User: The target is Activator of Hsp90 ATPase homologue 1/2-like C-terminal domain-containing protein: MDTRRIVGQTKTVGFQVGIRRTFPISQEKAWEFVASEDGLKLWLGESTKINLQPGQKFCTKMGEGEIRIVKPLQQLRLAWKKEGWDKTSTIQVRIIPKENTKTTISFHQENLSDQNVREEMQQYWERILKQIEEGI

The starting design is a 66-residue minibinder: QKMTNLEIAKIRVKEFKKKKRLKMTPAQEEKIIRLVLIENETEDLANFSIAELFDIMEDNYKFYIQ

Folding the sequences together gives this model.
Amino acid sequence: MDTRRIVGQTKTVGFQVGIRRTFPISQEKAWEFVASEDGLKLWLGESTKINLQPGQKFCTKMGEGEIRIVKPLQQLRLAWKKEGWDKTSTIQVRIIPKENTKTTISFHQENLSDQNVREEMQQYWERILKQIEEGI
Amino acid sequence: QKMTNLEIAKIRVKEFKKKKRLKMTPAQEEKIIRLVLIENETEDLANFSIAELFDIMEDNYKFYIQ
């Protein structure tokens, strides 16, 4: 039986990272942590107000991007190219309600150029989730 | 010595498929495995209960497959 490739071993889709964590907060509060003006500044960086509408482009000191999907209380998807990168990545944020007034926040990023960039983003998303945890 | 995260995820996805009576293709199973591995890369999946892994697999199944 053929052995399937693990994440990071495929040669056709680029590098990916993901992280998820469940917090003792409501779905609405979790959405606020990621999608409010202050939330967006946290993980996208300072800018003029980012308009969360599909097709809207934005620029911050950290990079530039475009909003692709907005499903309130559930999902954000955006294109994002960090300052200094040649390649645009895709970021997806998921808000997943759980039992007992808990909510999972998931970040997933695709199309990263190499392993060093992948490791940088893994540490970055860990820091973002830690900062969210500290704000609870 | 101990099972790798990949080996654990492969076993658990087949158990998940059977328990939930799902019709997943091998490619869909591989996608669920990959998502579990990416999301938990710094963890040892041996430390997860079966119920915890099934919850993660169901989240990804509902969002990416269903």

How does it sit?

Model: Its second and third helices lie against the target's strands. On helix 2, I38 rests on target V7, Q16 and V17, while E39 forms salt bridges with target R20 and R94. Loop residue E41 pairs with target R118. On helix 3, D55 and D59 pair with target K98, I56 and D59 meet target R20, and F63 covers target Q75, Q92 and R94. All structures and binding effects here are predictions, not experimental findings.

User: What happens in the first trial, with binder edits D55→Y, I56→Q and F63→E?

Model: The variant ranks far lower than the start. It cannot be placed reliably on the target, so its contacts are unknown. The edits remove helix 3 side chains that meet target K98, R20 and the patch around Q92, but no single edit can be blamed.

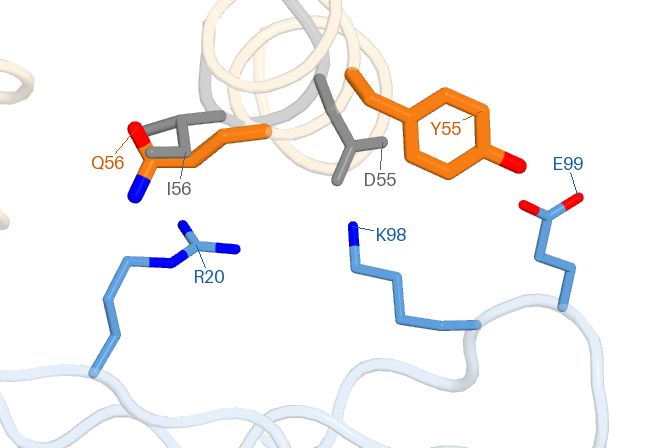
D55→Y and I56→Q overlaid on the earlier pose near target R20 and K98, with old side chains gray, new ones orange and target residues blue. These views use one predicted model apiece and draw its polar contacts as dashes; only those that persist from model to model count as bonds in the text.

User: And L35→M with N60→E?

Model: This pair is expected to help and becomes the best design so far. On helix 2, M35 packs against target H108, which leucine only grazes. On helix 3, E60 replaces a hydrogen bond to target R94 with salt bridges to R20 and R94. Binder E39 also gains a hydrogen bond to target S106. Methionine's reach and glutamate's charge may both contribute.

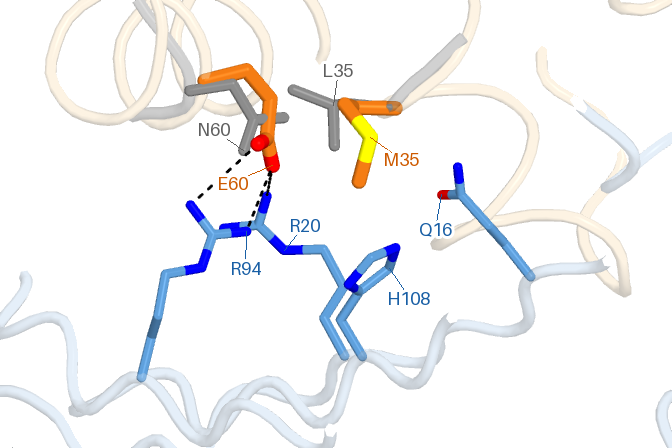
L35→M and N60→E with target R20, R94 and H108.

User: What about F63→I?

Model: It scores far below the best design so far, with no dependable placement. A branched aliphatic side chain probably cannot replace the flat ring lying across target Q75, Q92 and R94.

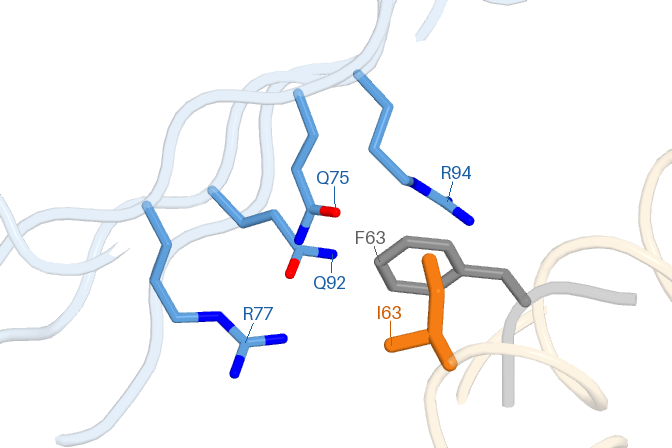
F63→I beside target Q75, Q92 and R94.

User: How does R34→M fare?

Model: It ranks higher and is carried forward. On helix 2, arginine brushes target T10, whereas methionine brushes target Q16. Such faint contacts do not explain the gain.

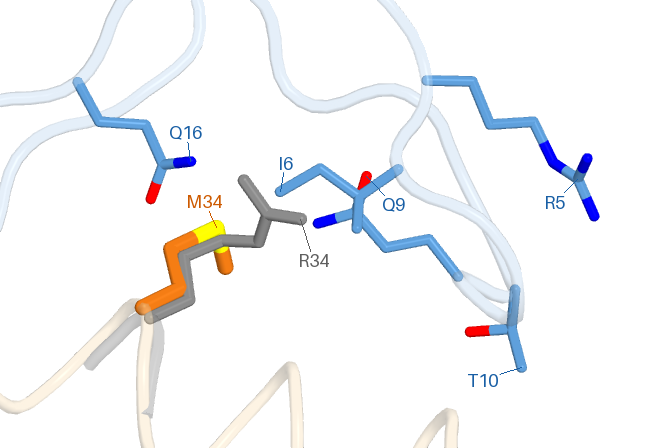
R34→M near target T10 and Q16.

User: What do M24→L, E39→Q and N47→K do?

Model: Together they score far above the best design so far, and all are kept. Binder loop positions 24 and 47 have no lasting target contact before or after. Q39 retains glutamate's packing on target G18 and R20 and its hydrogen bond to S106. It adds a hydrogen bond to the backbone of target F107, and its own backbone bonds to that of R20.

Position 39 gives up its salt bridge to target R94, binder E60 its bridge to target R20, and binder E41 a hydrogen bond to target Q122. An amide can donate hydrogen bonds where a carboxylate cannot, which may suit this site, though the trial does not isolate that edit.

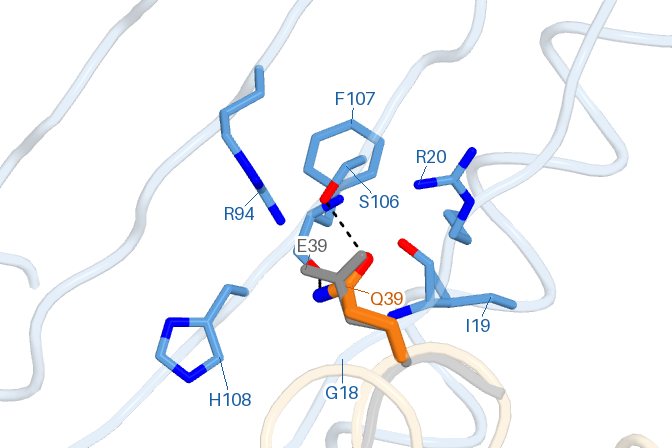
E39→Q among target G18, R20, S106 and F107.

User: How about M35→L, Q39→V and I56→D?

Model: They are expected to hurt greatly, and no trustworthy complex emerges. Valine lacks the amide that bonds near target S106, leucine may pack less well on target H108, and aspartate replaces a nonpolar contact with target R20. Any of these could matter.

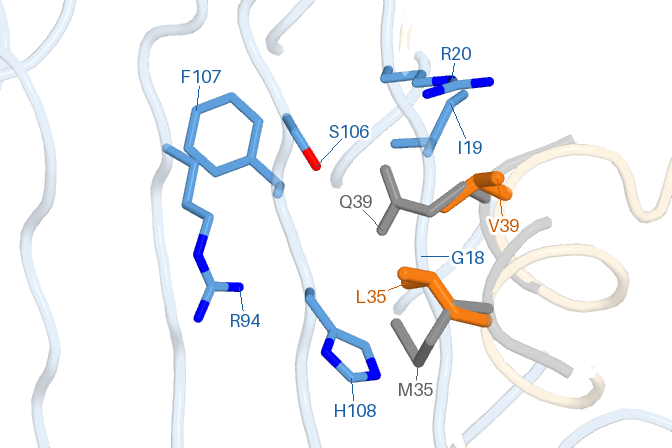
Q39→V and M35→L near target R20, S106 and H108.

User: And Q39→W alone?

Model: It ranks lower, so glutamine stays. Tryptophan spreads over target G18 to R20 and S106 to H108 but makes none of glutamine's hydrogen bonds. Binder I56 loses touch with target R20, while binder D59 gains a backbone hydrogen bond to target R94. Broader packing apparently does not repay the losses.

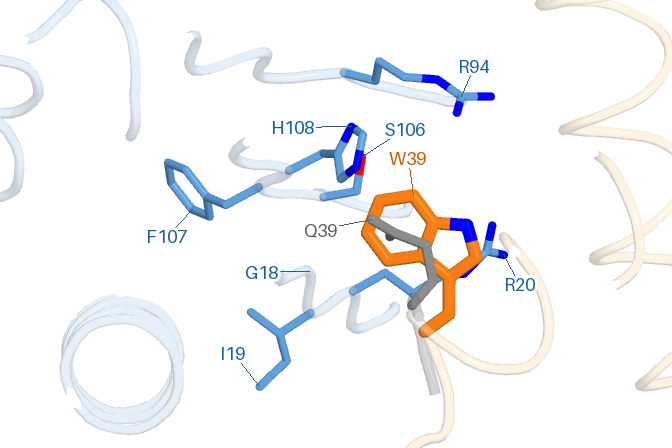
Q39→W with target G18 to R20 and S106 to H108.

User: What comes of I56→W with F63→S?

Model: The pair scores far below the best design so far. W56 still leans on target R20. S63 touches and hydrogen bonds to target R94 but leaves Q75 and Q92. Binder E60 and Y64 gain polar contacts with target R20 and Q92 respectively, while binder Q39 loses its backbone bond to R20. Losing the ring is a plausible cause, given F63→I.

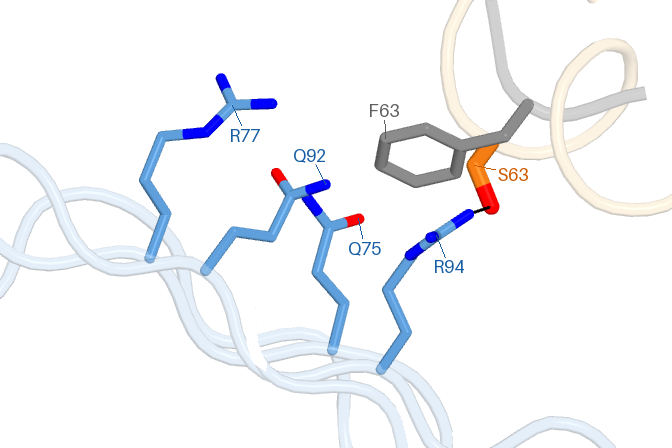
F63→S beside target Q75, Q92 and R94.

User: What does D59→Y do?

Model: It is expected to hurt badly, leaving the binder's position uncertain. Aspartate bridges target R20 and K98 and touches I96, so a bulky neutral ring probably suits this positive patch poorly.

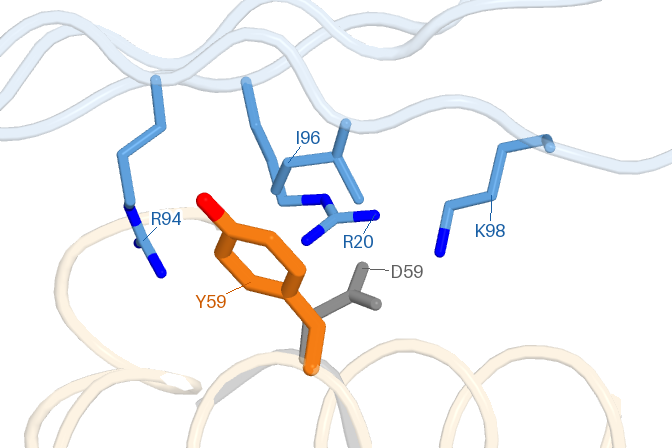
D59→Y overlaid on the earlier pose near target R20, I96 and K98.

User: And M35→P, Q39→E and E60→N?

Model: This trial ranks far lower, without a credible docking. Proline may distort helix 2 where it meets target H108. The reversions remove the amide near target F107 and the charge facing target R94. Their effects cannot be separated.

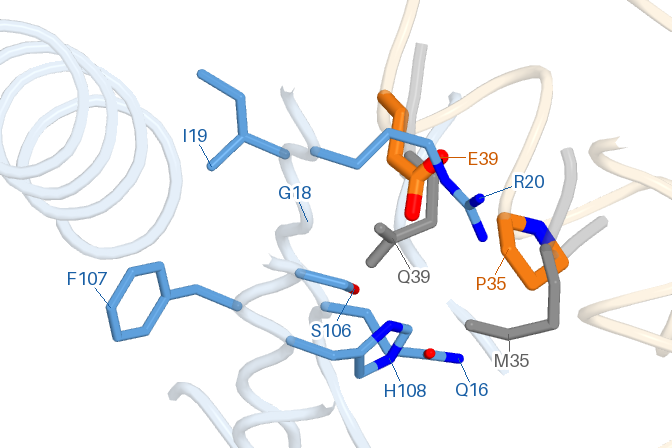
Q39→E and M35→P near target R20, F107 and H108.

User: What about I38→T, Q39→D and D55→S?

Model: They score far below the best design so far. T38 keeps target Q16 and V17 but exchanges G8 for H108. D39 pairs with target R94 and bonds to H108, losing the hydrogen bonds to R20, S106 and F107. S55 reduces the salt bridge with target K98 to a hydrogen bond. Binder E41 and E60 regain target Q122 and R20 respectively, so new polar contacts alone do not ensure a gain.

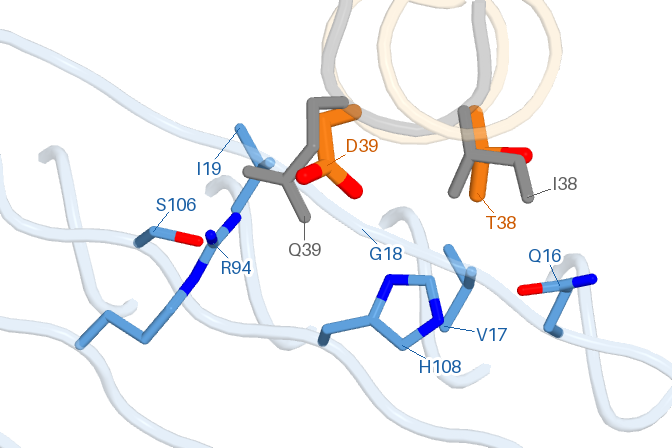
Q39→D and I38→T with target Q16, V17, R94 and H108.

User: How do I38→Y and E60→W fare?

Model: A large drop in rank follows, and the binding arrangement is unresolved. Big rings may crowd the interface, near target G8, Q16 and V17 in tyrosine's case, and tryptophan cannot keep the salt bridge with target R94.

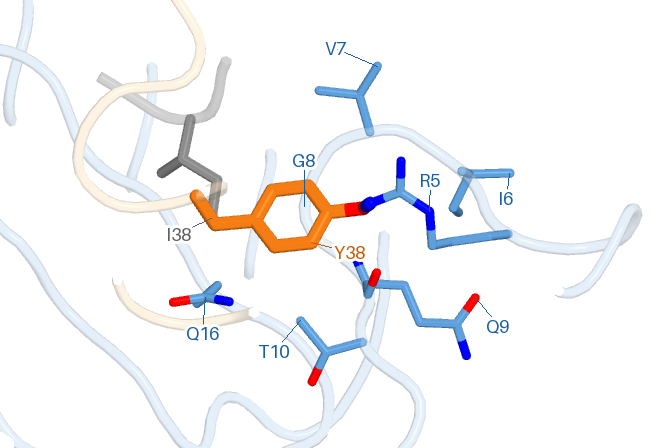
I38→Y near target V7, G8 and Q16.

User: And L6→F with Q39→A?

Model: These are expected to hurt substantially. Position 6, on helix 1, makes no stable target contact either way. A39 keeps the packing and backbone bond with target R20 but loses G18, S106 and F107. This suggests glutamine's side chain matters, although F6 could affect the binder's fold.

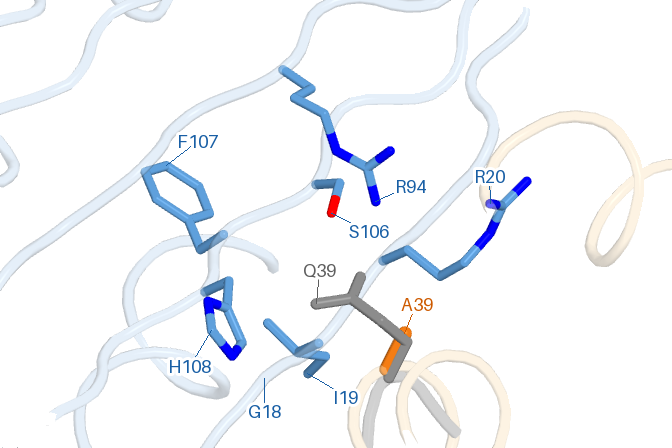
Q39→A among target G18, R20, S106 and F107.

User: What happens with Q39→L and D59→R?

Model: The variant ranks far lower and has no reliable placement. Leucine's side chain cannot hydrogen bond to target S106 or F107, and arginine may be repelled by target R20 and K98.

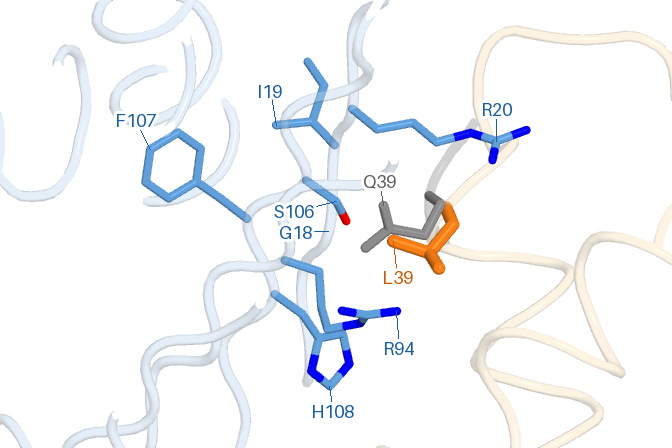
Q39→L near target R20, S106 and F107.

User: How about Q39→I with E60→D?

Model: It scores far below the best design so far, with contacts too uncertain to read. Isoleucine removes the amide, while aspartate keeps the charge but may fall short of target R94.

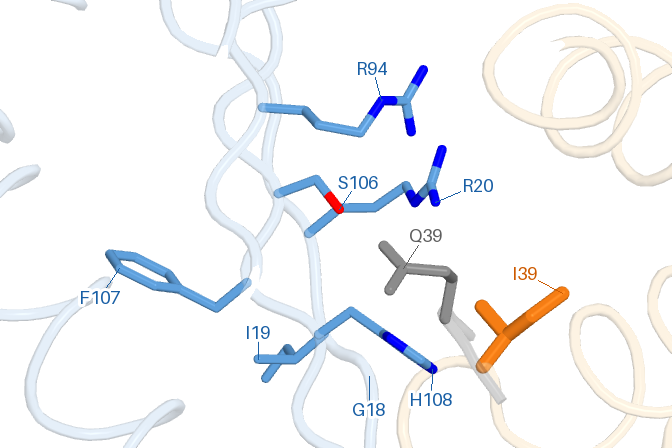
Q39→I beside target R20, S106 and F107.

User: And I38→V, Q39→L and F63→D?

Model: They are expected to hurt severely, and no convincing complex appears. Less packing near target V17, lost hydrogen bonds around target S106 and the missing ring over target Q92 could all contribute.

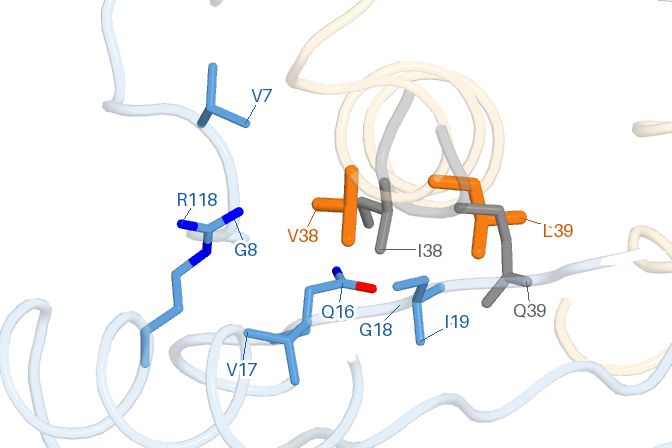
Q39→L and I38→V with target Q16, V17 and G18.

User: Which design is best overall, and what does this target want?

Model: The best carries M24→L, R34→M, L35→M, E39→Q, N47→K and N60→E. It ranks far higher than the start, with a confidently predicted interface: QKMTNLEIAKIRVKEFKKKKRLKLTPAQEEKIIMMVLIQNETEDLAKFSIAELFDIMEDEYKFYIQ

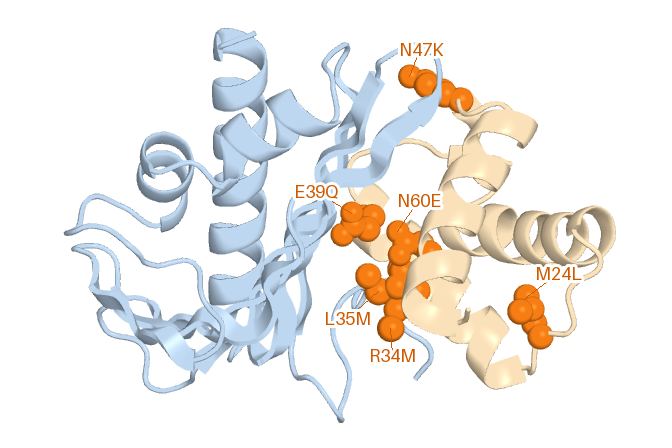
The final complex, with the target pale blue, the binder pale orange and changed side chains as orange spheres.

On helix 2, the predictions favor glutamine at 39, hydrogen bonding to the target's strands, with nonpolar M35 on target H108 and I38 on target G8, Q16 and V17. Methionine is also favored at 34, for unclear reasons. On helix 3, they favor an aromatic ring at 63 and acidic side chains at 55, 59 and 60 facing target K98, R20 and R94. Binder I56 against target R20 and binder E41 against target R118 complete the interface.

Single edits support M34, Q39, D59 and F63, while the other preferences rest on combined edits or contacts alone. The predictions argue against losing the ring at 63, removing or reversing the negative charges on helix 3, and trading the amide at 39 for an acidic or nonpolar side chain.